Q: What chemical problem does this site on an NlpC/P60 family protein from Lachnospiraceae pose?

A: A helical minibinder must cover an uneven patch of aliphatic and aromatic side chains while accommodating the polar and charged groups around it. All structures and binding effects here are computed, not measured.

Q: The target sequence is: MQFVGNPYVYGGTSLTNGADCSGFVMSVYKNFGVSLPHSSSADRNVGTDVGGLENAQPGDIVCYTGHVGIYIGDGQIVHASTASTGIKISEADYRTPVAVRRVLP

The starting binder, our first lead, is: GSESEEESSEEAEEEVMLLLLTLAVAIRIRPSPEILRRYLRKARRKVEESGNPKFKRIFRKLEKKAEKAIAELEQ

Computed backbone of the complex, before any changes:
């Protein structure tokens, strides 16, 4: 991602070139200076538990069995599907989340 | 596939998804009112160009949060 004039958010990493679900999440947060594991199962334990989707805020990490995405509001996540090399938006509850984690202040 | 408008539209939609995600994270990081406004303008323009009603709904909710964040920073 490339964003003019922001030292926290500027390009240099391809987010569409073969990224898996946790690799996508890791790469997004790397651009903001937050280090996350390249493991969807480990992502279940990062930051703080917000107690479910009803408490989700944009930026929160939504974890599923074998998958992970980033909440962007309006009940939606952005994620790299394992059935596709691209990114997509899906309902955050398209599967039952096993955790919702917050790693931003 | 071909290098048709459909493939160009897919790339444009991916850009919008990434802009919405970046805006969502930026609202929490709060780098500055100026930077937040810059993200808002770029996301608004690309969301409108996409014509996609799902992107518009997501953007409108993020816009409200970004405007609140800007107001709090400028206090």

Binder Val25, in helix 1, rests against target Tyr29, Phe32 and Leu104. What happens to binding with Val25 to Arg?

A: It probably deteriorates sharply. No reliable pose emerges, presumably because a long, charged side chain suits this greasy patch poorly.

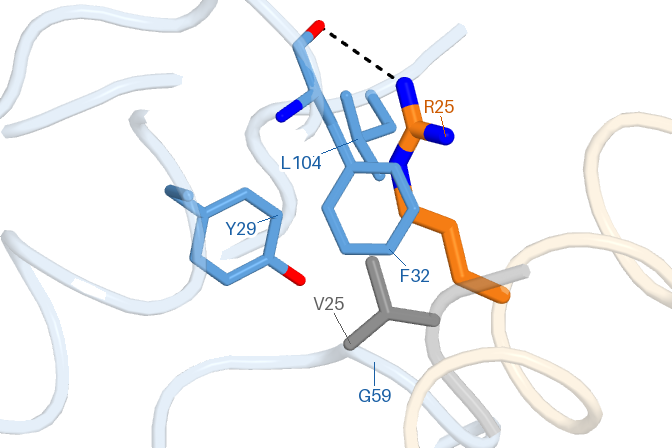
Val25 to Arg near target Tyr29, Phe32 and Leu104, with the old side chain gray, the new orange and target residues blue. In every panel, a dashed line is a polar contact in that particular model; only those that persist from model to model count as bonds in the text.

Q: Binder Arg57, in helix 3, only grazes target Asp74. Imagine changing just Arg57 to Gln. How would affinity compare?

A: Predicted affinity is far lower, with no dependable placement. So slight a contact does not explain the loss.

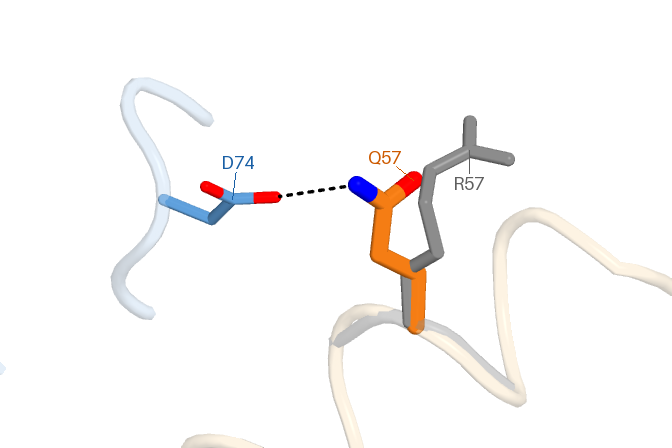
Arg57 to Gln beside target Asp74.

Q: Nearby, binder Lys54 brushes target Gln76 and Ile89. Which way does Lys54 to Tyr push binding?

A: Steeply downward, by prediction. The pose is uncertain; a stiff, bulky ring may fit this edge badly.

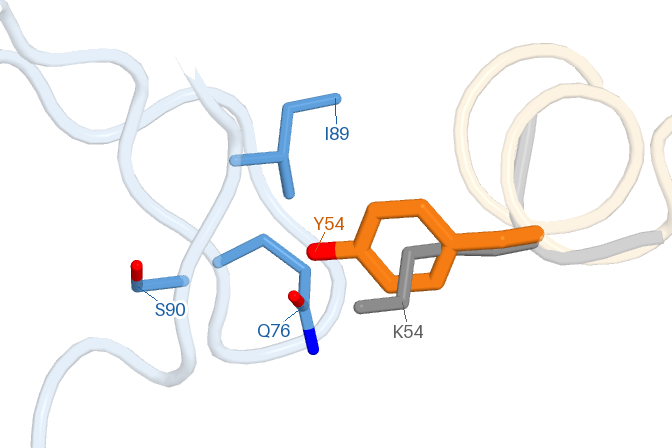
Lys54 to Tyr, overlaid on the earlier pose, near target Gln76 and Ile89.

Q: Binder Glu14, in helix 1, lies against target Ile87. How does Glu14 to Ala, together with Arg57 to Glu near target Asp74, stack up against the current lead?

A: Behind it in predicted binding, without a trustworthy pose. Lost packing or repulsion between acids could contribute, but the mutations cannot be separated.

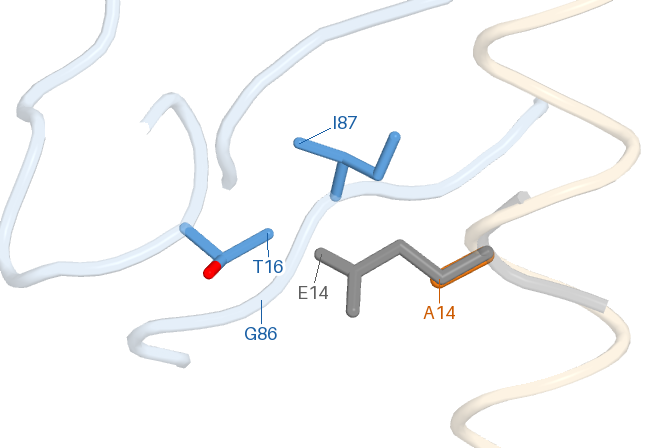
Glu14 to Ala, overlaid on the earlier pose, near target Thr16 and Ile87.

Q: Binder Ala24 sits against target Pro58 and Ile72. What happens with Ala24 to Leu?

A: Binding probably weakens, and no convincing pose appears. Helix 1 may lie too close to the target here to admit leucine.

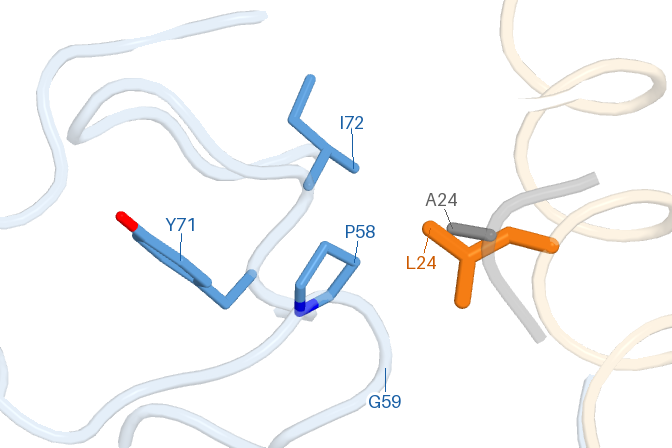
Ala24 to Leu near target Pro58 and Ile72.

Q: Binder Lys61, in helix 3, touches target Asp74 and forms a salt bridge with it. How would affinity compare with only Lys61 to Val?

A: It is predicted to be much higher, and this mutant becomes the current lead. Valine hardly reaches Asp74. Binder Leu20 and Lys54 gain packing on target Ile72 and Ile89 respectively, while binder Ala24 leaves Ile72. Perhaps the shorter side chain lets the helices settle better; exposed salt bridges often contribute little.

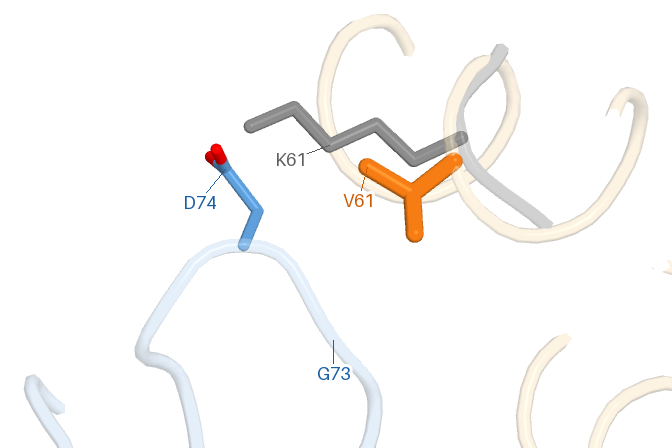
Lys61 to Val near target Gly73 and Asp74.

Q: Binder Leu21 now contacts target Val28 and Ile70, and binder Lys54 contacts target Ile89. Which way do Leu21 to Trp and Lys54 to Ile together push binding?

A: Far downward in the predictions, leaving no credible pose. Tryptophan may overfill the central patch, though replacing Lys54 could also be responsible.

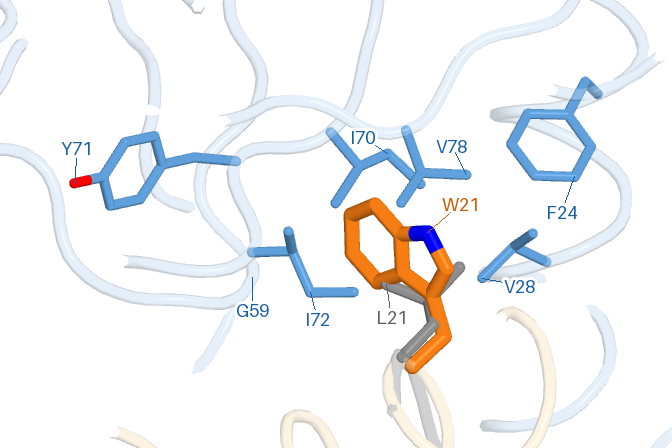
Leu21 to Trp, overlaid on the earlier pose, among target Phe24, Val28, Ile70 and Val78.

Q: Binder Lys65, in helix 3, hydrogen-bonds to target Gln57 and leans on Pro58. How does Lys65 to Ser stack up?

A: It falls behind in modelled binding. Serine keeps no lasting contact, probably being too short to reach that target loop.

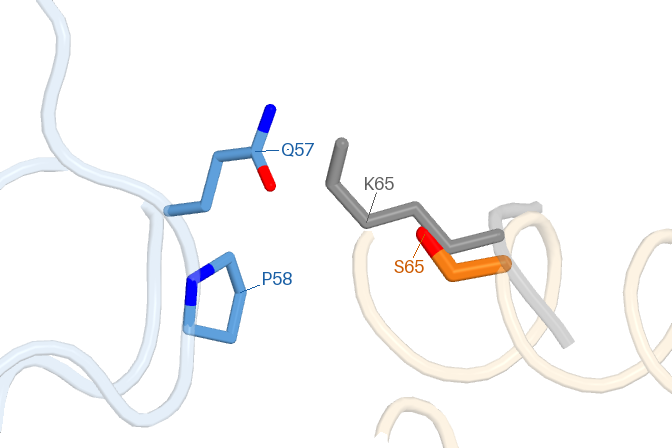
Lys65 to Ser near target Gln57 and Pro58.

Q: Binder Leu62 also rests on target Pro58. What happens with Leu62 to Ile?

A: Binding probably deteriorates greatly. Isoleucine loses Pro58 and merely skims target Ile72. It is similarly greasy but branches nearer the backbone, which suggests that shape matters here.

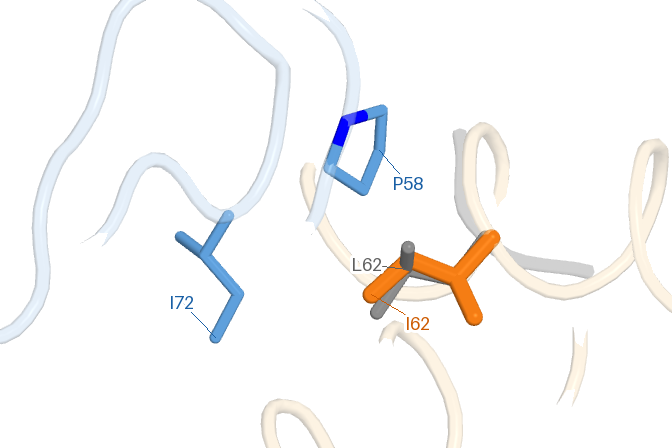
Leu62 to Ile near target Pro58 and Ile72.

Q: Binder Glu14 still touches target Ile87, while binder Lys42, in helix 2, has no stable contact. How would affinity compare with Glu14 to Phe plus Lys42 to Arg?

A: Predicted affinity is roughly unchanged, so the current lead stays. Phe14 meets target Tyr8, Arg42 remains unengaged, and the pose shifts. Binder Met17 and Leu21 gain target Val78 and binder Ala24 regains target Ile72, but other helix 1 contacts with target Ile87, Ile72 and Leu104 disappear. The exchanges may cancel.

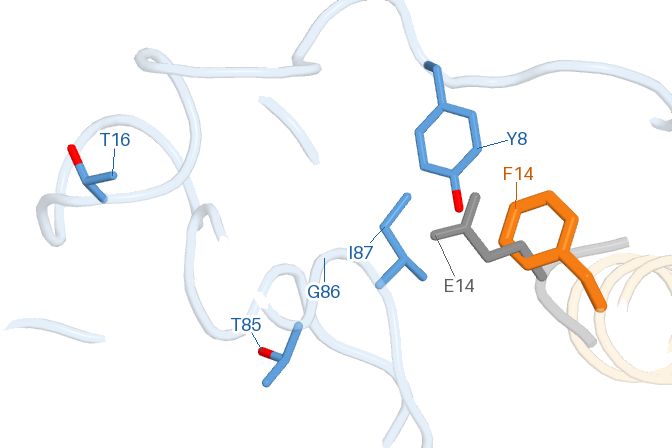
Glu14 to Phe near target Tyr8 and Ile87.

Q: In the current lead, binder Arg57 has a salt bridge to target Asp74. Which way does Arg57 to Lys, with Glu14 to Met beside target Ile87, push binding?

A: Strongly downward, as modelled. Both replacements keep those contacts, although the pose moves and binder Leu20 loses target Ile72. That hardly explains so large a drop, and neither mutation can be singled out.

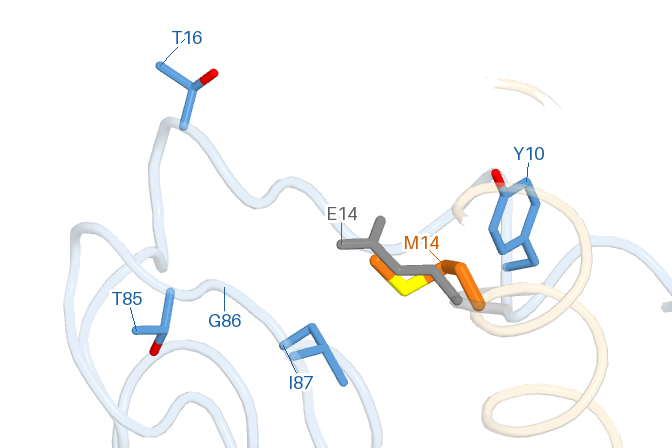
Glu14 to Met near target Tyr10 and Ile87.

Q: Binder Val25 now contacts target Phe32 and Leu104. How does Val25 to Lys stack up?

A: Far behind in predicted binding, with no reliable pose. As with arginine, burying a long, charged side chain is the likely cost.

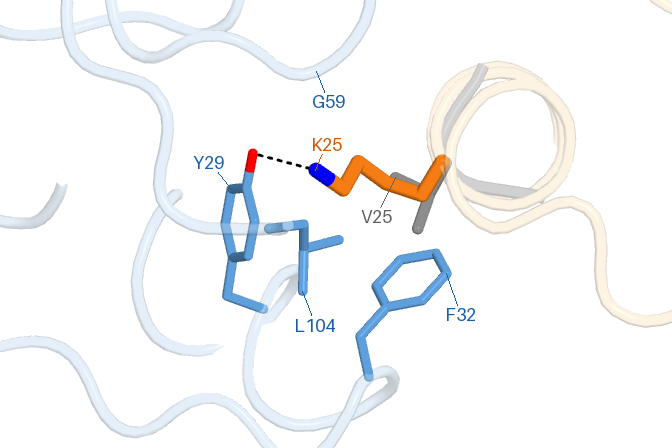
Val25 to Lys near target Tyr29, Phe32 and Leu104.

Q: Back at binder Leu62, against target Pro58, what happens with Leu62 to Glu?

A: Binding probably suffers badly. The binder adopts a different pose, in which glutamate has no consistent partner. Together with the isoleucine result, this suggests that Pro58 needs a nonpolar neighbour of leucine's shape.

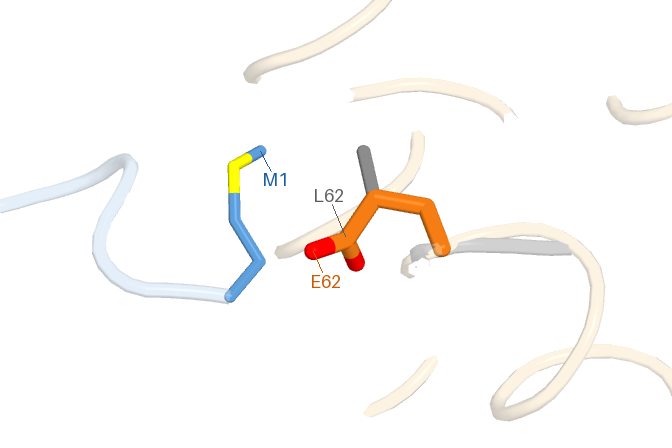
Leu62 to Glu, with the old binder overlaid on the new pose and target Met1 drawn.

Q: Binder Thr22, in helix 1, lightly touches target Pro7, Tyr8 and Phe32. How would affinity compare with just Thr22 to Met?

A: Predicted affinity is higher, making this the current lead. Methionine nestles against target Val28 and Phe32, plausibly filling space that threonine cannot. As the pose shifts, binder Leu21, Ala24 and Val25 gain target Val78, Ile72 and Val28 respectively. Some packing on target Ile72 and Leu104 goes, as does binder Arg28's salt bridge to target Asp60.

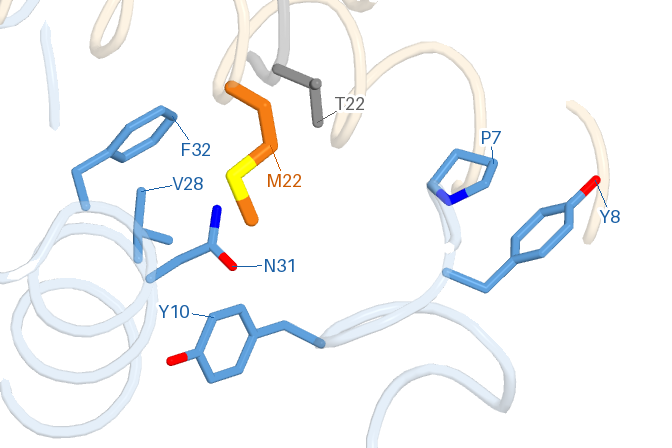
Thr22 to Met near target Val28, Asn31 and Phe32.

Q: Binder Ile29, late in helix 1, lies against target Tyr29 and Phe32. Which way does Ile29 to Met push binding?

A: Sharply downward, by prediction. Methionine trades both rings for target Leu104. Binder Arg28 regains its bridge to target Asp60, but binder Met22 and Val25 lose target Val28, and Val25 also leaves target Ile70. Isoleucine's compact branching may hold the helix against the hydrophobic patch.

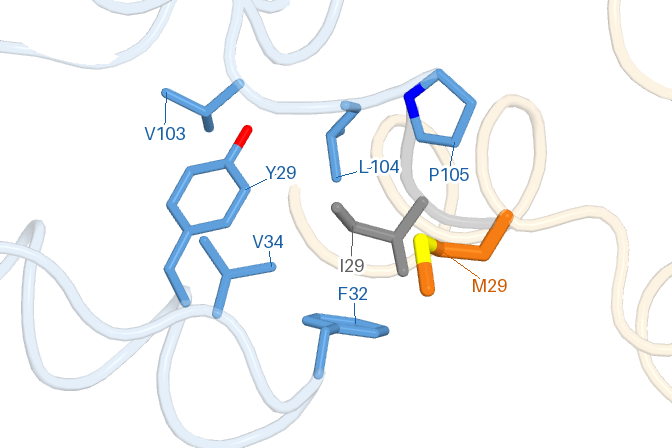
Ile29 to Met near target Tyr29, Phe32 and Leu104.

Q: Binder Glu7, in a loop, has no regular partner, while binder Leu21 touches target Phe24, Val28, Ile70, Ile72 and Val78. How does Glu7 to Pro with Leu21 to Ala stack up?

A: Ahead in predicted binding, so it becomes the current lead. Pro7 stays unengaged, and Ala21 retains only Val78. Binder Arg28 gains a hydrogen bond to the backbone of target Val103, while binder Arg57 loses packing on target Asp74. Alanine may relieve crowding, or proline may steady the start of helix 1; neither is tested alone.

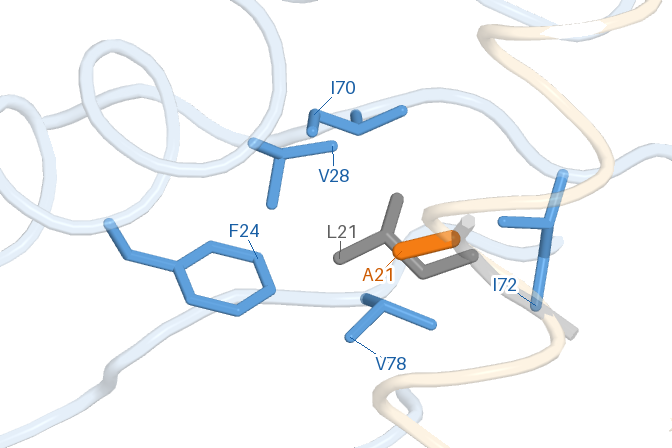
Leu21 to Ala among target Phe24, Val28, Ile70, Ile72 and Val78.

Q: Which design is best overall?

A: That last mutant, carrying Glu7 to Pro, Leu21 to Ala, Thr22 to Met and Lys61 to Val. It has a confidently modelled interface and is predicted to bind far better than the start.

Its sequence is: GSESEEPSSEEAEEEVMLLLAMLAVAIRIRPSPEILRRYLRKARRKVEESGNPKFKRIFRVLEKKAEKAIAELEQ

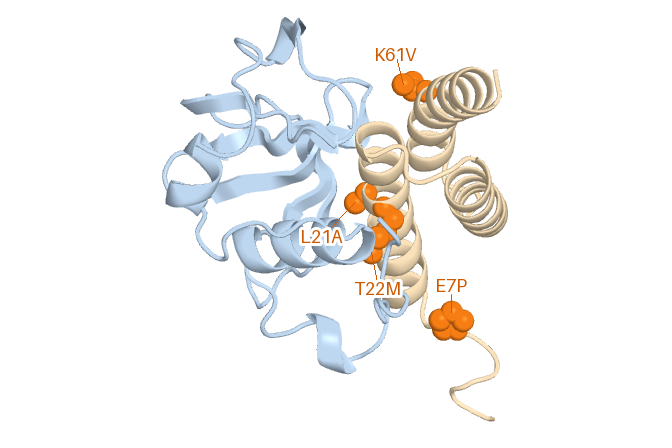
The final complex, with the target pale blue, the binder pale orange and side chains differing from the start as orange spheres.

Q: What does this target want from a binder?

A: The predictions favor a closely fitted nonpolar face on helix 1. Binder Met22, Val25 and Ile29 surround target Phe32, while binder Met17 and Leu18, never varied, cover the target's Ile87 to Ile89 stretch and Tyr8, Tyr10 and Phe24. Alanine suits binder position 24 and, at least alongside Pro7, position 21.

On helix 3, they favor Leu62 on target Pro58, the long Lys65 reaching target Gln57, and valine over lysine at 61. Binder Phe55 and Ile58, also unvaried, rest on target Ile89. Lys54 and Arg57 are best kept, since every mutant replacing either scores worse, for reasons that remain unclear.

The predictions argue against charge at binder positions 25 and 62, bulk at 24 and possibly 21, and assuming that similar hydrophobic residues are interchangeable at 29 or 62.